# Designing a minibinder against a YfiR family protein

A binder at this site faces mixed chemistry. Phenylalanines and leucines lie among threonines and positively charged side chains, spread over helices, a strand and loops. Covering nonpolar surface releases water favorably, but any polar group buried along the way needs a new partner.

The target is a bacterial YfiR family protein: MRAAFVLNFLKFAEWPTATPADSASALIIAALGTDAQSAALQAGLDGKEIQGRRITVRVFQDAEQWRREGKGCQALFITPSAAETWAELRAEIAGQPVLTICESPGFCEQGGMINLYEDDHRIRFEANPAAADQAGLKLRSTLLTLATIVKTKGGK

The starting design is a helical minibinder of 94 residues: SEELREEVRRAMREILDGLSDEEALEILFMYAVLDELAEKRGREEEFRRFLKKLKKYKDEKDIYEKVRELMKEYAEKVFGISEEEFERMVEEAR

Backbone model:
């Protein structure tokens, strides 16, 4: 998984401005799972800055630890080992402006916002802008230009 | 319009798919800088029409250099931003 892609997702997502302090606070990424992907994400992003906000990457062993200690994040990166908990996590964060990112087939069809995958030796991603809109997040058109657009399955 | 936005997405996707990862990333950030400028100055539709026209260069020998030139030219002619200033803005966005 590419930390640079996640950095760009953060640059091209727009969170609602609920309070004046939002622009001064850290951008907290919660990484669920202790896979190598979480360590790589932390090494690549922790301490970087986007538009005056410092990125802090917090790694959680599993969803249970995240529930106890990690709520309040702006982005939730779900490693492959934690991917099976997504349906439950989706309900728990419904309506919250949390950017959800995974690397598991079907994530965006299940209401996830961004899913990384490899195609022909290139890193690509799916995006579900309707899911982002429902959470109060806006994915910028520049991000969507690179994405395969996906809709939530059975959402009628 | 929504139709114009979809046409732009298809055009930009076709161009970016023909580039190396590094070339595509540079063009994407140039696009992002211009997109933000167009939004702030109320010129979104005009900019979208410019982007849509880029697809006519898809068979160019060096599509990367052609698109790069056109975006720098757009920054200067439409927004009054010199090539050096635009390159700095793109570097800062990366």

All structures and outcomes described here are computed, and none is measured. Each variant changes the binder and is compared with the template, the best design so far.

## The second helix and its neighbors

The first variant is Tyr31→His/Glu36→Gly/Glu39→Val, all in the binder's second helix. The starting design has no reliable placement on the target, so the old residues have no known partners. This variant is predicted to bind worse. It has no dependable pose either, leaving no contacts to explain the decline.

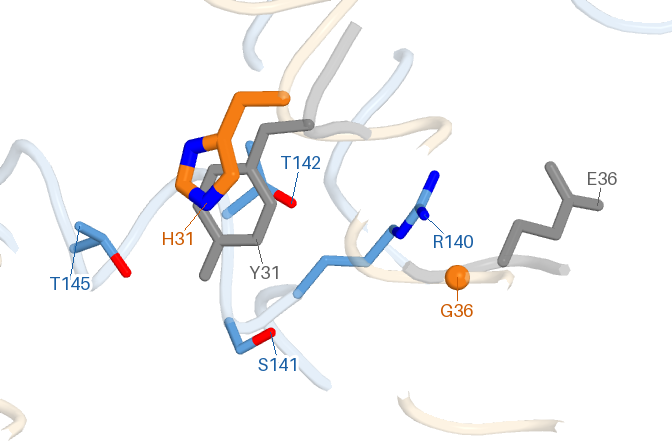
Tyr31→His/Glu36→Gly near target Arg140, Ser141, Thr142 and Thr145, with old side chains gray, new ones orange and target residues blue. Dashes in these pictures mark polar contacts in a single prediction; the text follows the consensus of the predictions, so the two can differ.

Leu25→Trp alters the same helix, again at a residue with no known partners. The variant is predicted to bind far better and becomes the template. Trp25 lies against target Phe5, Asn8, Phe9, Phe12, Phe125, Leu143 and Leu146. Its broad indole ring probably fills this largely nonpolar pocket as leucine cannot, anchoring the binder.

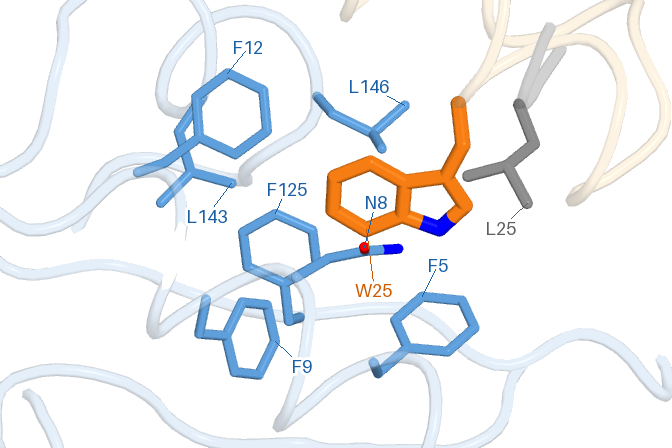
Leu25→Trp among target Phe5, Asn8, Phe9, Phe12, Phe125, Leu143 and Leu146.

Next comes Arg13→Leu/Leu28→Tyr/Ala32→Arg. Arg13, in the first helix, hydrogen-bonds to the backbone of target Ala147 and sits near the like charge of Arg124. Leu28 and Ala32 both touch target Phe12 and Thr142, and Leu28 also reaches Leu146. Together the changes are predicted to impair binding severely, and the binder no longer has a reliable pose. A lost hydrogen bond or crowding by tyrosine could be responsible, but this variant cannot separate the causes.

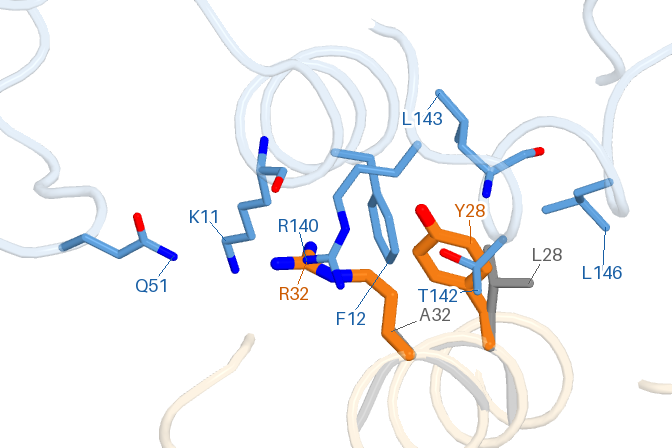
Leu28→Tyr/Ala32→Arg laid onto the template's pose, near target Lys11, Phe12, Arg140, Thr142 and Leu146.

Arg9→Ile replaces a first-helix residue that only grazes target Leu144, Thr145, Ala147 and Ile149. The change is predicted to impair binding, although Ile9 rests against Thr145. Arginine's long, polar side chain may suit this edge better, and the branched isoleucine is also somewhat less favorable in a helix.

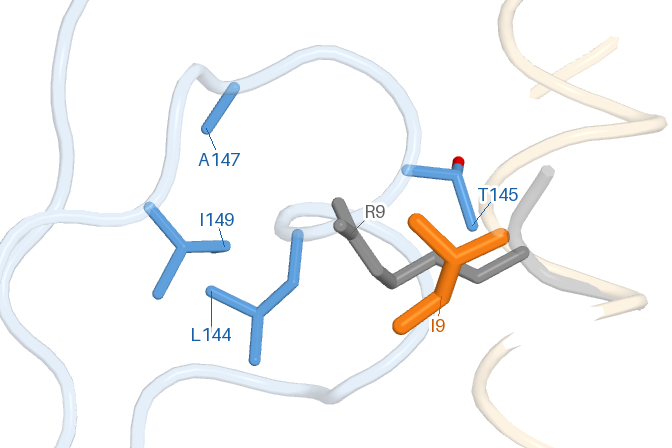
Arg9→Ile beside target Leu144, Thr145, Ala147 and Ile149.

Tyr31→Leu removes a second-helix ring lying against target Thr142 and Thr145. Predicted binding is about the same, so the template stands. Leu31 keeps only Thr142, and binder Ala32 loses touch with target Phe12. The ring appears dispensable when a nonpolar side chain takes its place.

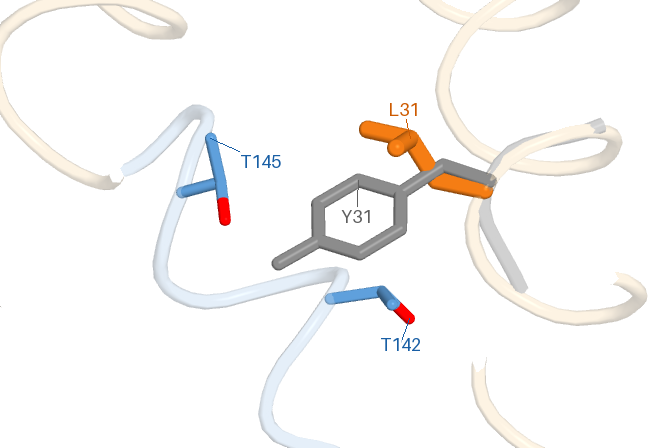
Tyr31→Leu beside target Thr142 and Thr145.

## The connecting loop and flanking helices

In Leu19→Phe/Arg49→Lys, Leu19 belongs to the loop between the first two helices and makes a backbone hydrogen bond to target Arg122. Arg49, in the third helix, has no lasting target contact. The pair leaves predicted binding essentially unchanged. Phe19 keeps the bond, which does not directly involve its side chain, and Lys49 also stays clear of the target.

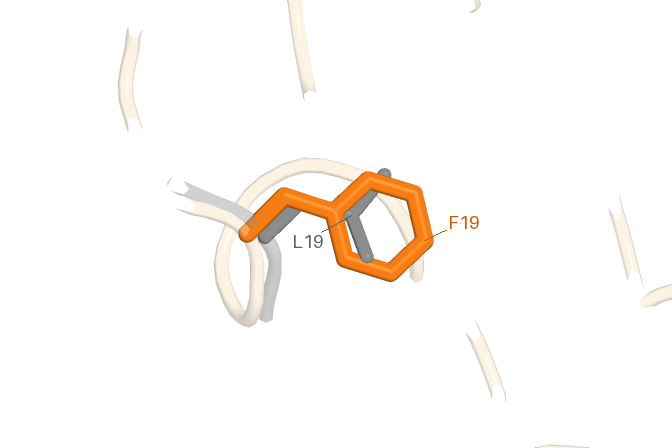
Leu19→Phe, with no target residue near enough to be drawn.

Leu16→Met/Tyr31→Met/Lys53→Glu spans three helices. Leu16 touches target Thr145 and Leu146, Tyr31 touches Thr142 and Thr145, and Lys53 has no steady partner. The variant is predicted to bind about as well as the template. Met16 retains Leu146 and adds a backbone hydrogen bond to target Arg122, Met31 retains Thr145, and Glu53 remains off the interface. Flexible, nonpolar methionine seems an adequate substitute at both contact positions.

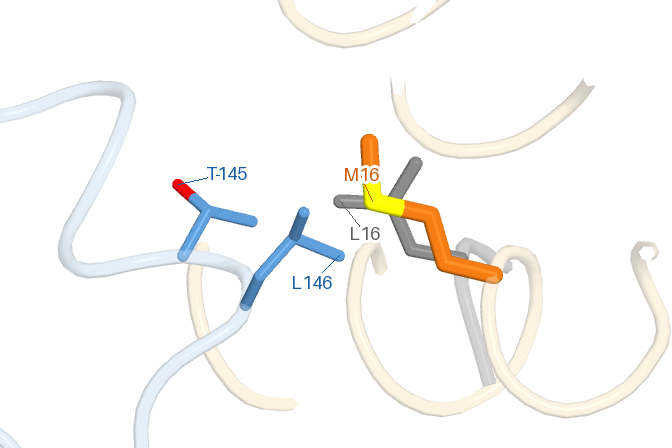
Leu16→Met beside target Thr145 and Leu146.

Ala32→Arg now appears alone, replacing a methyl group that meets target Phe12 and Thr142. It makes no appreciable difference to predicted binding. Arg32 keeps both contacts, hydrogen-bonds to the backbone of target Lys11 and lies against Arg140, which also pairs with binder Glu36. Repulsion between the two arginines may offset these gains. The earlier triple variant's loss of pose therefore probably involves position 13 or 28.

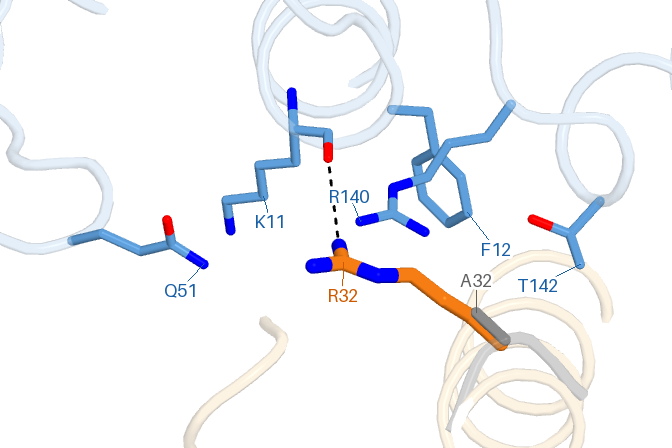
Ala32→Arg near target Lys11, Phe12, Gln51, Arg140 and Thr142.

Leu19→Asp returns to the loop residue whose backbone bonds to target Arg122. This variant is predicted to bind worse. Asp19 only brushes Arg122, the hydrogen bond disappears, and binder Leu16 loses target Thr145. A nearby positive charge does not guarantee a salt bridge. Since leucine and phenylalanine both preserve the bond, a nonpolar side chain may help hold the loop in shape.

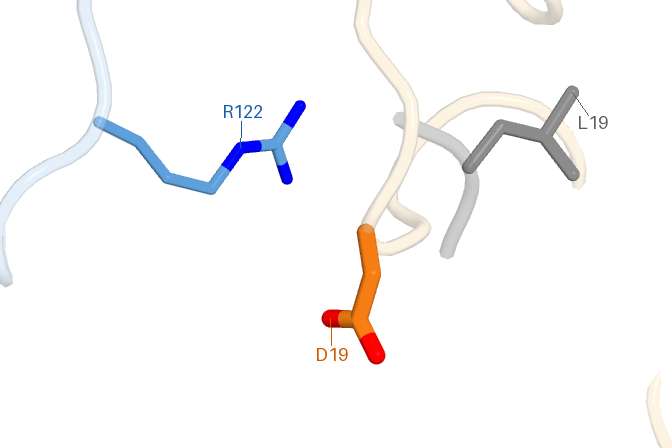
Leu19→Asp near target Arg122, with the old binder laid onto the new pose.

Leu16→Phe/Trp25→Phe/Phe29→Glu changes three nonpolar residues. Leu16 meets target Thr145 and Leu146, Trp25 occupies the phenylalanine-rich pocket, and Phe29 covers target Asn8, Lys11 and Phe12. The combination is predicted to impair binding. Phe16 keeps Leu146 and gains a backbone bond to Arg122, but Phe25 reaches only target Ala4, Phe5 and Asn8. Glu29 trades its packing for a salt bridge with Lys11, while binder Arg94 loses its backbone bond to that lysine. Reduced nonpolar burial is a likely cause.

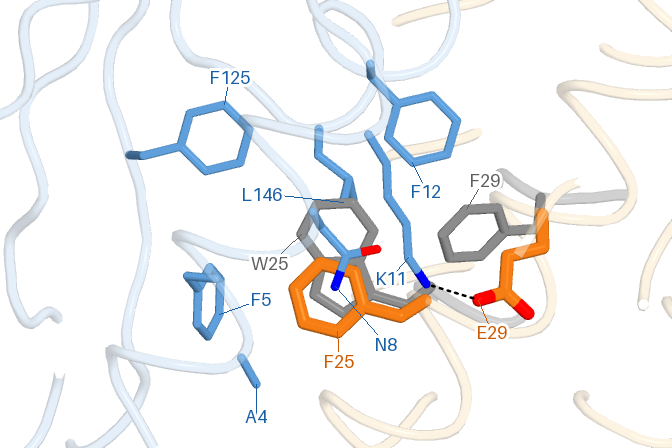
Trp25→Phe/Phe29→Glu near target Phe5, Asn8, Lys11, Phe12, Phe125 and Leu146.

Leu16→Phe alone tests the contact with target Thr145 and Leu146. Predicted binding holds level. Phe16 keeps both partners, and binder Leu28 gains target Leu143. Position 16 thus tolerates a ring, which points to position 25, 29 or both as the source of the previous decline.

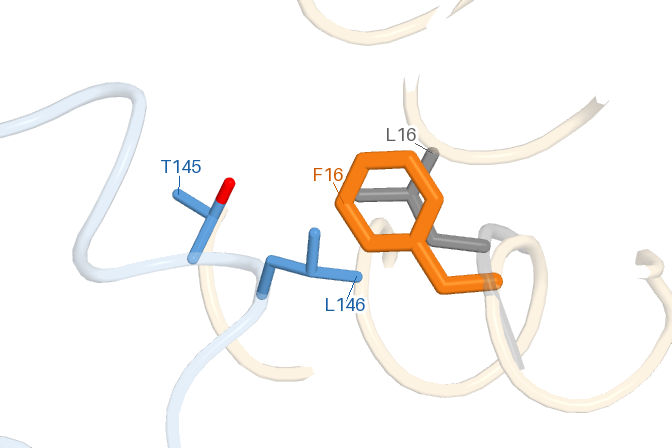
Leu16→Phe beside target Thr145 and Leu146.

Arg13→Thr/Leu19→Trp alters the residues that hydrogen-bond to target Ala147 and Arg122, respectively. The variant is predicted to bind far worse. Thr13 bonds to the backbone of target Thr145 instead, and Trp19 keeps the loop's bond. Elsewhere, binder Asp17 loses its salt bridge with target Arg124, Leu16 loses Thr145, and Trp25 loses target Phe9. The shorter threonine or the bulky tryptophan may shift the binder. Both severe declines involve replacing Arg13, though never by itself.

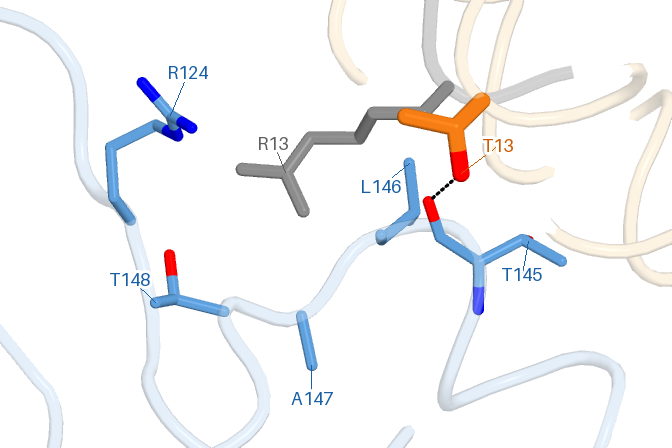
Arg13→Thr near target Arg124, Thr145, Leu146, Ala147 and Thr148.

## The rim of the aromatic pocket

Asp21→Tyr/Ala93→Ile changes two distant positions. Asp21, early in the second helix, touches target Phe5 and forms a salt bridge with Arg122. Ala93, in the fifth helix, just grazes target Lys11. The pair is predicted to improve binding, and both changes enter the template. Tyr21 lies against target Met1, Phe5, Arg122 and Ile123 and hydrogen-bonds to the Ile123 backbone, whereas Ile93 only skims Lys11 and Arg140. A ring that both covers surface and satisfies a backbone group plausibly outweighs the salt bridge, although neither change is tested alone.

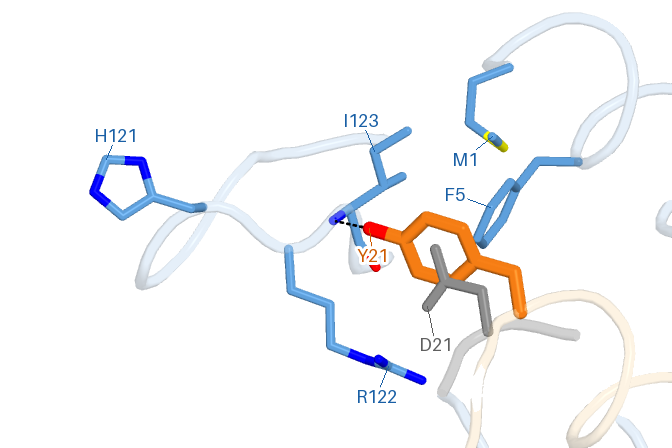
Asp21→Tyr near target Met1, Phe5, His121, Arg122 and Ile123.

In Ala24→Met/Glu36→Asp/Asp62→Asn, second-helix Ala24 and loop residue Asp62 have no steady target partners, while Glu36 lightly touches target Arg140. This variant is predicted to bind better, and all three changes are carried forward. Met24 reaches target Phe5 and Leu146, Asp36 forms a salt bridge with Arg140, and Asn62 stays off the interface. Binder Arg13 also gains target Thr145, and Leu28 gains Leu143. Added packing beside Trp25 and the charge pair could each contribute.

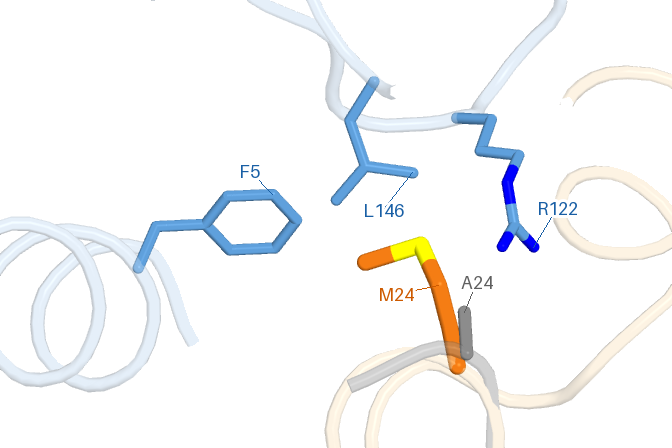
Ala24→Met near target Phe5, Arg122 and Leu146.

Asp35→Asn removes the charge from a second-helix residue resting on target Thr142. The variant is predicted to bind much as the template does and is not adopted. Asn35 keeps the contact, suggesting that charge matters little here.

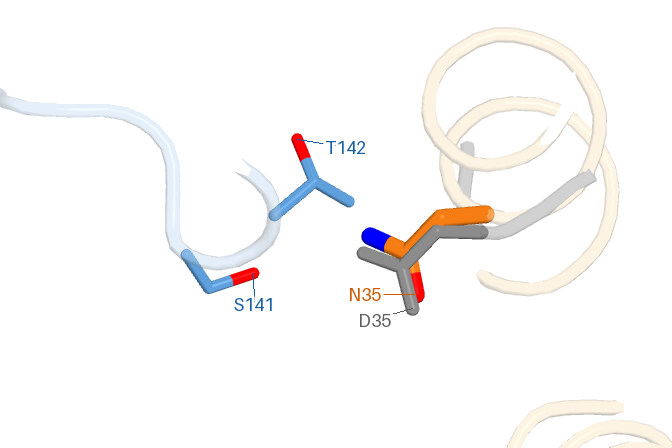
Asp35→Asn beside target Ser141 and Thr142.

Ile93→Asp replaces a residue in glancing contact with target Lys11, Gln51 and Arg140. Once more, predicted binding scarcely moves, and the template stays. Asp93 forms a salt bridge with Arg140, while Trp25 loses target Phe9. An exposed charge pair may do little more than repay the cost of displacing water.

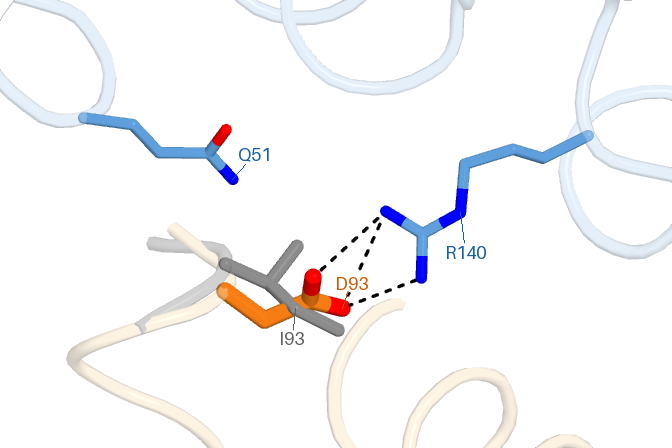
Ile93→Asp near target Gln51 and Arg140.

## The assembled interface

The best design combines Leu25→Trp, Asp21→Tyr/Ala93→Ile and Ala24→Met/Glu36→Asp/Asp62→Asn. It has a confidently modelled interface and is predicted to bind far better than the starting design.

Its sequence is: SEELREEVRRAMREILDGLSYEEMWEILFMYAVLDDLAEKRGREEEFRRFLKKLKKYKDEKNIYEKVRELMKEYAEKVFGISEEEFERMVEEIR

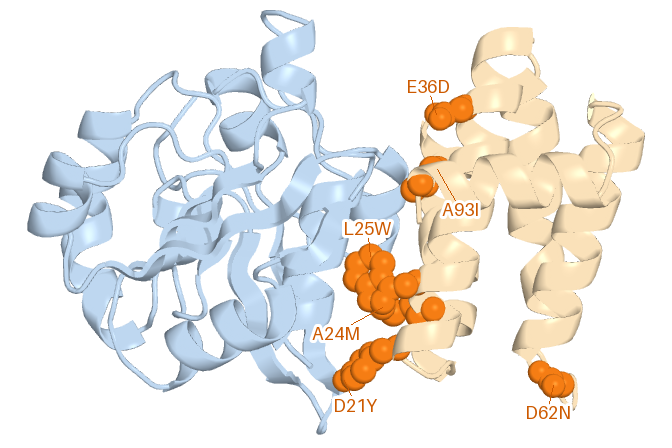
The whole final complex, with the target pale blue, the binder pale orange and side chains that differ from the start as orange spheres.

The predictions favor, above all, a large aromatic anchor at binder position 25, where tryptophan sits among target Phe5, Phe9, Phe12, Leu143 and Leu146. Around it they favor nonpolar packing from Met24, Leu28 and Phe29, with Tyr21 adding a ring and a hydrogen bond. Support for these neighbors comes from contacts and combined changes.

At the edges, the predictions favor keeping binder Arg9 and probably Arg13, which hydrogen-bond to the target backbone around Ala147. Leucine or phenylalanine at 19 preserves the bond to target Arg122, and binder Asp17 and Asp36 complement target Arg124 and Arg140. Positions 16 and 31 accept several nonpolar side chains, while 32, 35 and 93 tolerate a change of charge.

The predictions disfavor isoleucine at 9 and aspartate at 19. They also disfavor combinations that replace Arg13, or that shrink the anchor while trading the ring at 29 for a charge. On this positively charged rim, an extra salt bridge does not by itself improve predicted binding.